Point mutations in a minibinder modelled against a Malvaceae S-protein homolog

The starting design was a helical minibinder of 65 residues that rested its first and third helices against an S-protein homolog from Malvaceae. All structures and binding effects described here were computed estimates, and only experiments could confirm them.

Target sequence: MSSSKFNFKIHVFFLVASLARFEPSLGLYLGQRHVNIVNKLENHETLMIHCWQNSDDMGKRYLKYDEEFQSAFIDLFTFQHVNIECDMEFKDGDMTRRGHFLVYDSSHDVRTRECYKWCNWSVGTYGLYAYDEVDHKWDYEIPWPSNNRF

Starting binder sequence: IDWQAFYEAPGLSEAEFEQARQAAIRQAEEHLRAEGDEAAINPDNPKFQRLIRRYLGEEIERAKQ

Backbone model:
């Protein structure tokens, strides 16, 4: 009975997503977003990063110093919620540092208030730094979790 | 700001971190006063919290050198 309204929303979403790929400014107006994560570890170790967009496994990657992981996606918040979560690890001397980080969340916008279209993260030995597009500065946002809480 | 998570992060002693935290808060206050935005000097204000995180990152980097 209300399936035609649901089908209409699905058709509009796919049409809009298709058009955003041909017309980048349309994607900007309709919620196209980017997440970029760069390895800036001060010890120049390789960063393992493994991200999921919602349930979609984006693949395990190994980033050399200054290499980037990039993702582009559509965030039409009235139609779908987007999360990007990443496992990261690197060697810090004899220790392995590991963390699980929420780098994008459309429902409460860990990043959307501070980034418009480009949510830039920098990974250092102390944690994750978020880029402020207004002031062009990096803010220390998330520390690496403690390894010794047990 | 969840200070407990930052105190537990590797890299600094508790005393070194507390020094960096106080310096970052002072610098964030001075920043807002210089802009004329004294009303934003409020622990619950998102702009104040963001500036504290910025200066905290700078203080931690200085401590490494």
């Amino acid at each position: 009975m209300s399936s035609s309204k649901f089908n209409f929303k699905i058709h509009v979403f796919f049409l809009v997503a298709s058009l955003a790929r041909f017309e980048p400014s349309l994607g900007l107006y309709l919620g196209q977003r980017h997440v970029n994560i760069v390895n800036k570890l001060e010890n120049h170790e390789t960063l393992m990063i493994h991200c999921w967009q919602n349930s979609d496994d984006m693949g395990k990657r190994y980033l050399k110093y200054d290499e980037e992981f990039q993702s582009a996606f559509i965030d039409l918040f009235t139609f779908q919620h987007v999360n990007i979560e990443c496992d990261m690890e690197f060697k810090d001397g004899d220790m392995t540092r590991r963390g699980h980080f929420l780098v994008y969340d459309s429902s409460h916008d860990v990043r959307t208030r501070e980034c418009y279209k480009w949510c830039n993260w920098s990974v250092g030995t102390y944690g994750l730094y978020a880029y402020d597009e207004v002031d062009h500065k990096w803010d220390y946002e998330i520390p690496w979790p403690s390894n010794n809480r047990f | 700001i969840d200070w407990q998570a930052f105190y537990e992060a590797p890299g600094l002693s508790e005393a070194e971190f507390e020094q960096a935290r106080q310096a970052a808060i002072r610098q964030a206050e001075e920043h807002l006063r210089a802009e004329g935005d004294e009303a934003a000097i409020n622990p619950d204000n998102p702009k104040f919290q963001r500036l504290i995180r910025r200066y905290l990152g700078e203080e931690i980097e200085r401590a490494k050198q």

From binder helix 1, Phe6 packed on target Tyr140 and Pro143, Ala9 on Pro143, and Glu8 on Ser146 while pairing with Arg149. Helix 3 presented arginines to an acidic stretch of the target: Arg50 formed a salt bridge with Glu114, Arg53 with Glu141, and Arg54 with Asp132, Asp135 and Asp139. Further along, binder Ile60 packed on target Tyr126 and Tyr140, Lys64 lay against Tyr126, and Glu61 sat close to Glu42. Each round was compared with the parent sequence, meaning the best design up to that point.

In round 1, R53W appeared to compromise predicted binding. Binder Arg53, in helix 3, had packed on target Tyr140 and Glu141 and formed a salt bridge with the latter. With tryptophan, the binder could not be placed reliably. A rigid, uncharged indole probably made a poor substitute for a flexible cation beside this carboxylate, and the parent was retained.

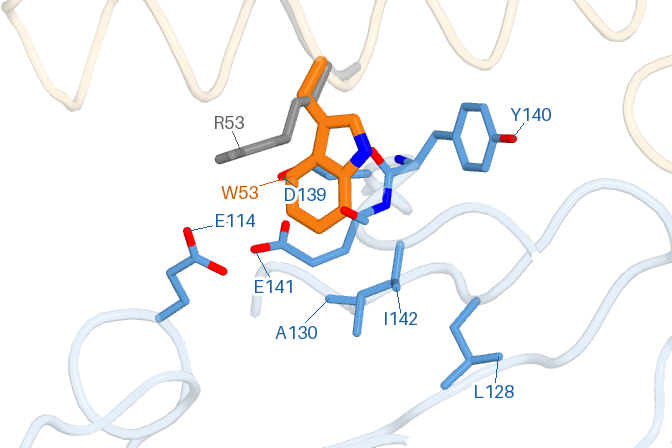
R53W overlaid on the parent pose near target Asp139, Tyr140 and Glu141, with the old side chain gray, the new one orange and target residues blue. These views use one predicted model apiece and draw its polar contacts as dashes; the description keeps to bonds found in a majority of the models.

In round 2, the affinity predicted for E61P exceeded that of the parent sequence. Glu61, late in binder helix 3, had held its negative charge near target Glu42. Proline only grazed Glu42 and Tyr126, and a backbone hydrogen bond appeared between binder Arg53 and target Tyr140. Relief of charge repulsion may have contributed, as may a local change in helix shape, since proline cannot donate a backbone hydrogen bond. E61P was carried forward.

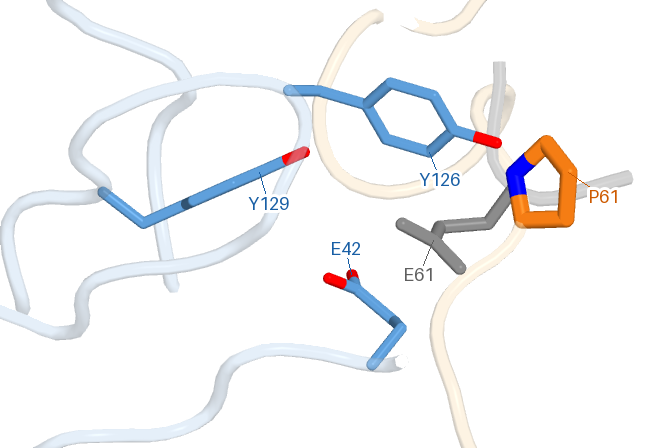
E61P with target Glu42, Tyr126 and Tyr129.

The round 3 mutation, A9L, was predicted to be strongly affinity-reducing. Ala9, in binder helix 1, had lightly touched target Tyr126, Tyr140, Pro143 and Trp144, and the leucine variant yielded no dependable complex. The rings around the alanine methyl group probably left too little room for a larger, branched side chain. The mutation was discarded.

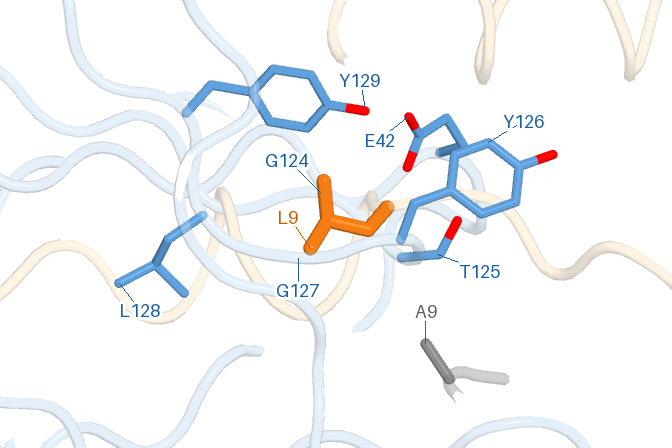
A9L overlaid on the parent pose beside target Tyr126, Leu128 and Tyr129.

Following E8D/R50D/R53E in round 4, the modelled complex showed severely impaired binding. In the parent, binder Glu8 had brushed target Ser146 and Arg50 had brushed Asp139, while Arg53 held its salt bridge to Glu141 and its contacts with Tyr140. No trustworthy arrangement emerged for the variant. Replacing arginines with carboxylates opposite an acidic surface plausibly caused repulsion, although the individual effects could not be separated. The parent was kept.

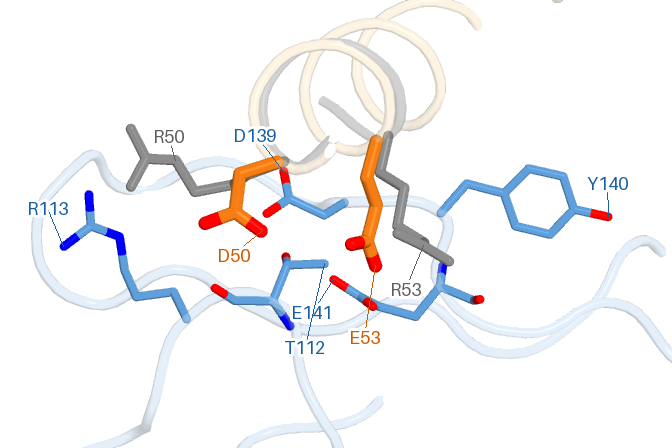
R50D and R53E overlaid on the parent pose near target Asp139, Tyr140 and Glu141.

According to the round 5 calculation, P10F compromised binding substantially. Pro10, in binder helix 1, had packed on target Arg97 and Trp144. Phenylalanine can stack against both kinds of side chain, yet the variant found no well-defined position on the target. Its ring may have been too large for the space, and the mutation was dropped.

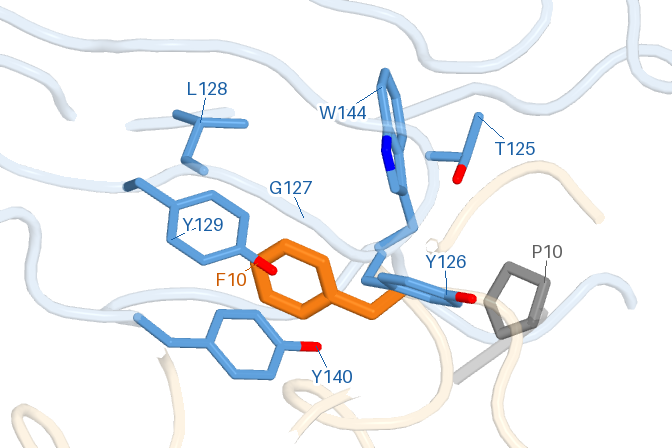
P10F overlaid on the parent pose near target Tyr126, Tyr140 and Trp144.

In round 6, the computed affinity conferred by P10S/I25L/P61R surpassed that of the parent sequence. Binder Ser10 gave up the proline's packing on target Arg97 and Trp144 and merely skimmed Tyr126. Position 25, in helix 2, made no steady target contact before or after. Arg61 replaced the proline's faint contacts with a salt bridge to Glu42 and packing on Tyr129. Elsewhere, binder Glu8 settled onto Ser146, while Arg53 lost its backbone hydrogen bond to Tyr140 and Leu56 lost its packing on that residue. The gain could not be assigned to any one mutation, and all three were carried forward.

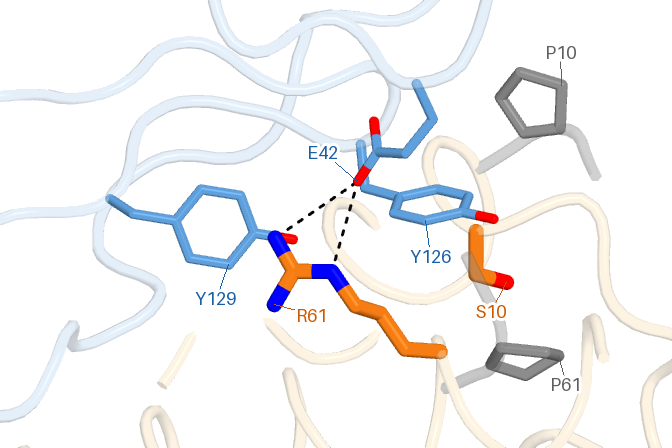
P10S and P61R with target Glu42, Tyr126 and Tyr129, the earlier binder overlaid on the new pose.

In round 7, R50H was computed to be markedly affinity-reducing. Binder Arg50, in helix 3, had formed a salt bridge with target Glu114 in this parent, whereas the histidine variant could not be docked with confidence. Histidine is shorter and mostly uncharged at neutral pH, but without a reliable structure the cause of so large an effect remained unclear. Arg50 was retained.

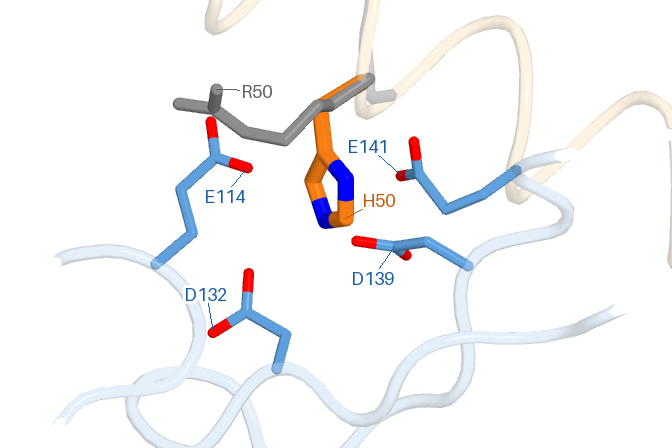
R50H overlaid on the parent pose near target Glu114, Asp132, Asp139 and Glu141.

Following A15E/A23E/R61E in round 8, predicted binding was essentially unchanged. Binder positions 15 and 23, in helix 2, had no steady target contact with either side chain. Glu61 exchanged the arginine's salt bridge for a like-charge approach to target Glu42, but it also packed on Tyr126 and hydrogen-bonded to Tyr129. These contacts may have offset the repulsion. Unless the helix 2 mutations compensated, the salt bridge was worth less than it looked. The parent was kept.

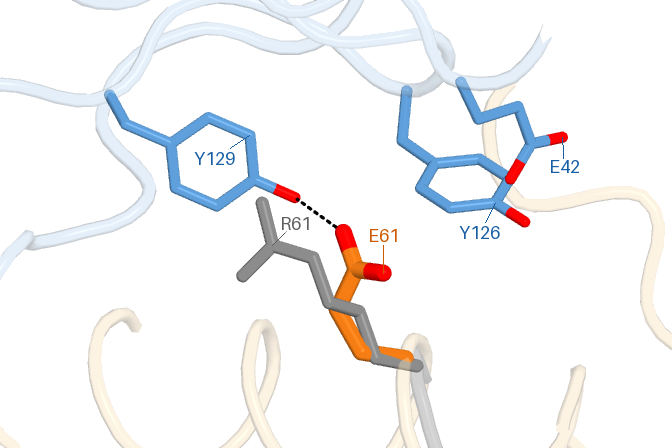
R61E with target Glu42, Tyr126 and Tyr129.

In round 9, R61P appeared to boost modelled binding. The binder lost its salt bridge to target Glu42 and its packing on Tyr129, and Pro61 packed on Tyr126 instead. Binder Ile60 also ceased to pack on Tyr140. Proline had now outperformed both glutamate and arginine in single mutations, which suggested that its compact ring or backbone constraint mattered more here than charge pairing. R61P was carried forward alongside Ser10 and Leu25.

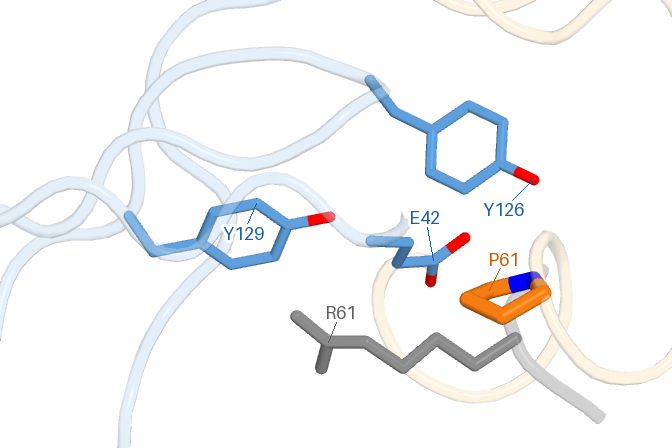
R61P with target Glu42, Tyr126 and Tyr129.

In round 10, the affinity expected for I60Y trailed far behind that of the parent sequence. Ile60, in binder helix 3, had packed on target Tyr126. Tyrosine reached both Tyr126 and Tyr140, but the neighbouring Pro61 lost its own packing on Tyr126. The larger ring may have disturbed the fit of this end of the helix despite touching more of the target. Isoleucine was retained.

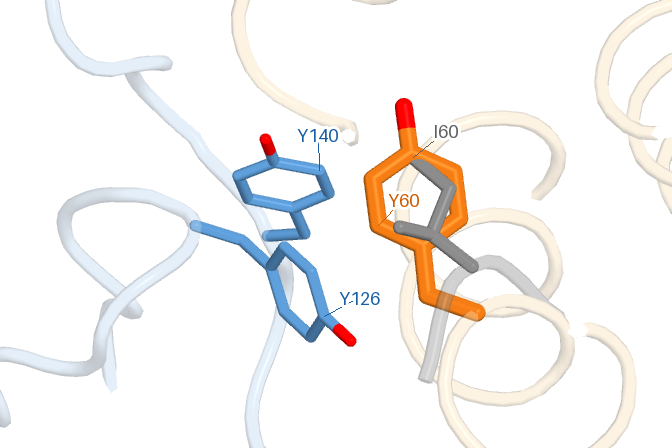
I60Y with target Tyr126 and Tyr140.

The round 11 mutation, R50I, was predicted to be affinity-neutral. In this parent, binder Arg50 had paired with target Asp132 and packed on Asp139. Isoleucine packed on Thr112 and Arg113 instead, and binder Arg53 gained a hydrogen bond to Thr112. These contacts may have made up for the salt bridge, implying that a positive charge was not essential at position 50. The parent was kept.

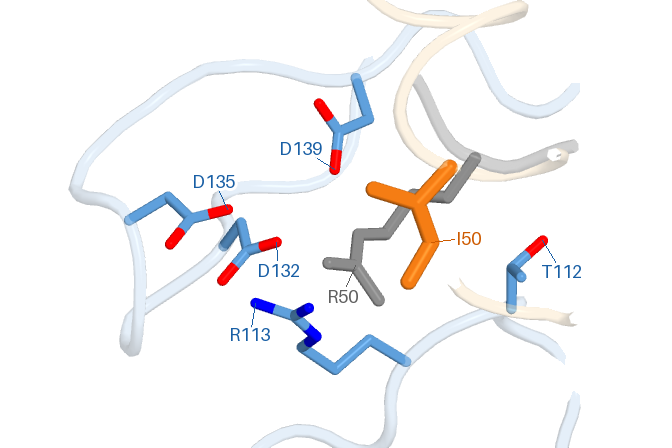
R50I with target Thr112, Arg113, Asp132 and Asp139.

Following E30Q in round 12, the computed complex bound about as well as before. Neither glutamate nor glutamine at this position in binder helix 2 made steady contact with the target, consistent with little effect from removing the charge. The mutation was not adopted.

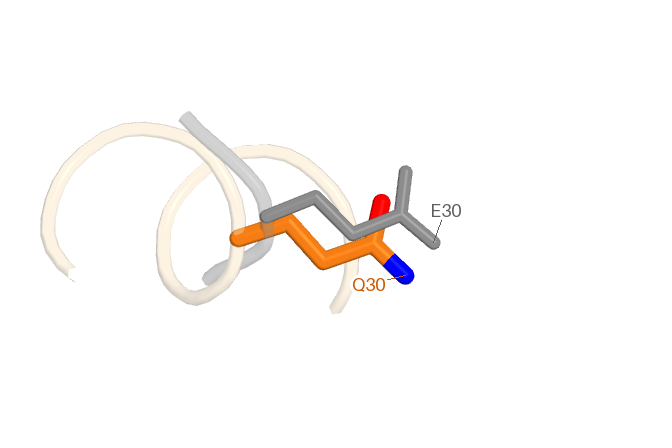
E30Q, with no target residue near enough to be drawn.

In round 13, S10N appeared to compromise predicted binding heavily. Both serine and asparagine in binder helix 1 made only glancing contact with target Tyr126, while binder Arg50 shifted its packing from Asp139 to Glu114. These modest changes did not explain the size of the loss, although the earlier phenylalanine result also hinted that position 10 preferred compact residues. Ser10 was retained.

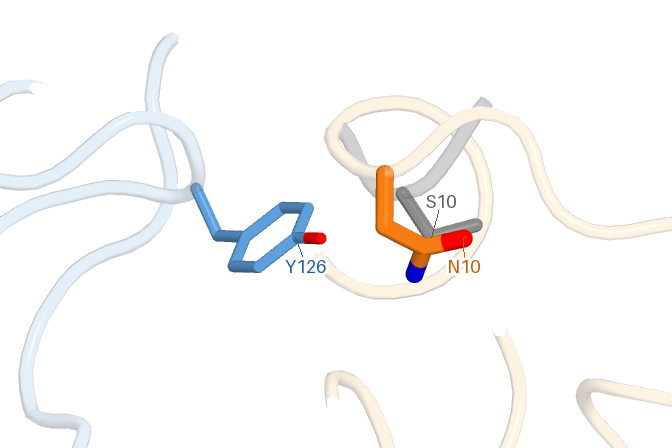
S10N with target Tyr126.

In round 14, the modelled affinity of A5W/A9E/R54N fell far short of that of the parent sequence. Binder Ala5 had lightly touched target Pro143, and Ala9 had packed on it while hydrogen-bonding through its backbone to Arg97. Arg54 had formed salt bridges with Asp132, Asp135 and Asp139. The variant gave no credible bound structure. Crowding at helix 1 and loss of charge at helix 3 were both plausible causes, and none of the mutations was kept.

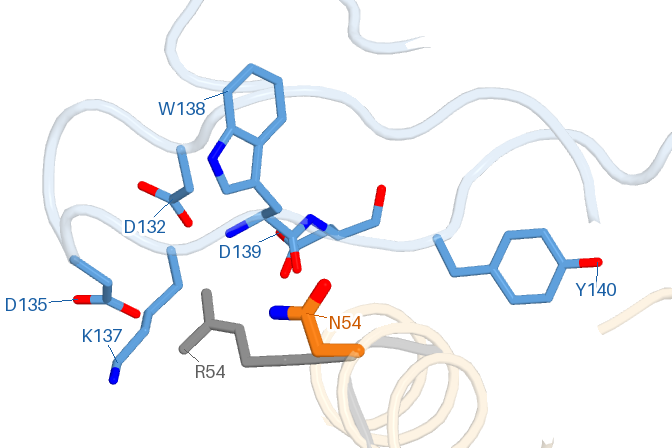
R54N overlaid on the parent pose near target Asp132, Asp135, Lys137 and Asp139.

The round 15 mutation, R54L, was computed to be strongly affinity-reducing. Binder Arg54 had packed on target Asp135, Lys137 and Asp139 in addition to its salt bridges, and leucine preserved only the packing on Lys137. Made alone, this mutation suggested that the aspartate cluster needed a positively charged partner, which a hydrocarbon side chain could not supply. Arg54 was retained.

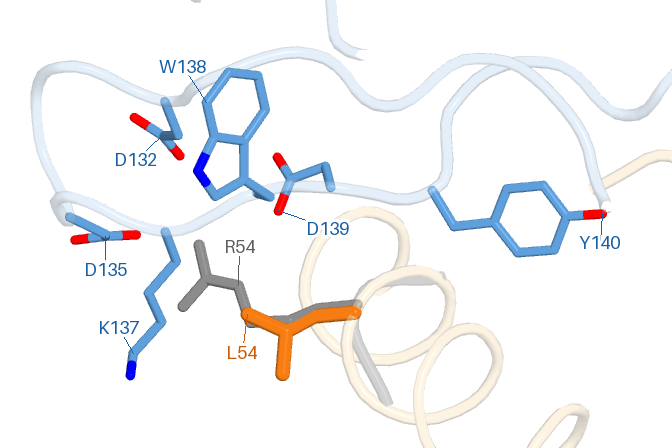
R54L with target Asp132, Asp135, Lys137 and Asp139.

Following R50K in round 16, predicted binding remained about the same. Binder Lys50 kept the arginine's salt bridge to target Asp132 and its packing on Asp139, and added a salt bridge to Asp139 and packing on Thr112. One long cation apparently served as well as the other, and the extra contacts brought no clear benefit. The parent was kept.

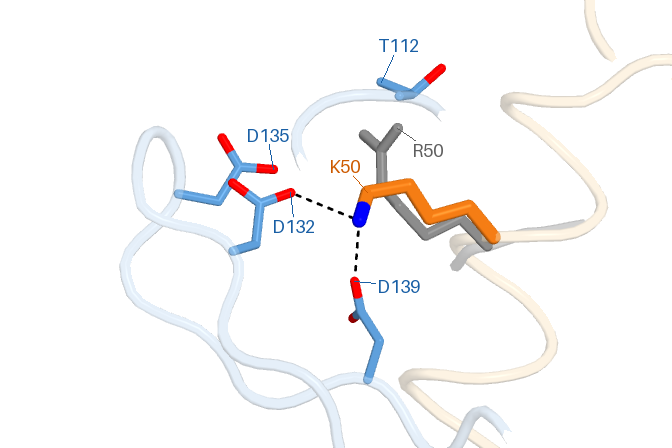
R50K with target Thr112, Asp132, Asp135 and Asp139.

The best design overall came from round 9 and differed from the start by P10S/I25L/E61P. It was predicted to bind far better than the starting design, with a confidently modelled interface.

Final binder sequence: IDWQAFYEASGLSEAEFEQARQAALRQAEEHLRAEGDEAAINPDNPKFQRLIRRYLGEEIPRAKQ

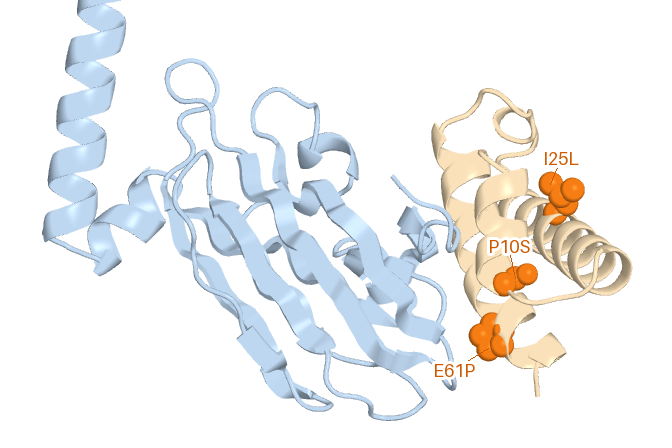
The whole final complex, with the target pale blue, the binder pale orange and side chains that differ from the start as orange spheres.

Taken together, the predictions favored a binder that met the target's acidic surface with arginines from helix 3: Arg54 against Asp132, Asp135 and Asp139, and Arg53 against Glu141 and Tyr140. Binder position 50 accepted arginine, lysine or isoleucine, but not histidine. Beside target Tyr126, isoleucine at position 60 and proline at position 61 fared best. In helix 1, the preferred design kept Phe6 on target Tyr140 and Pro143 and Glu8 on Ser146, although neither was tested alone, together with a small Ala9 against Pro143 and a compact Ser10. The helix 2 positions that were varied made no steady target contact and seemed tolerant. The predictions argued against larger side chains at binder positions 9, 10 and 60, against removing the positive charge at 53 or 54, and against assuming that added contacts meant tighter binding.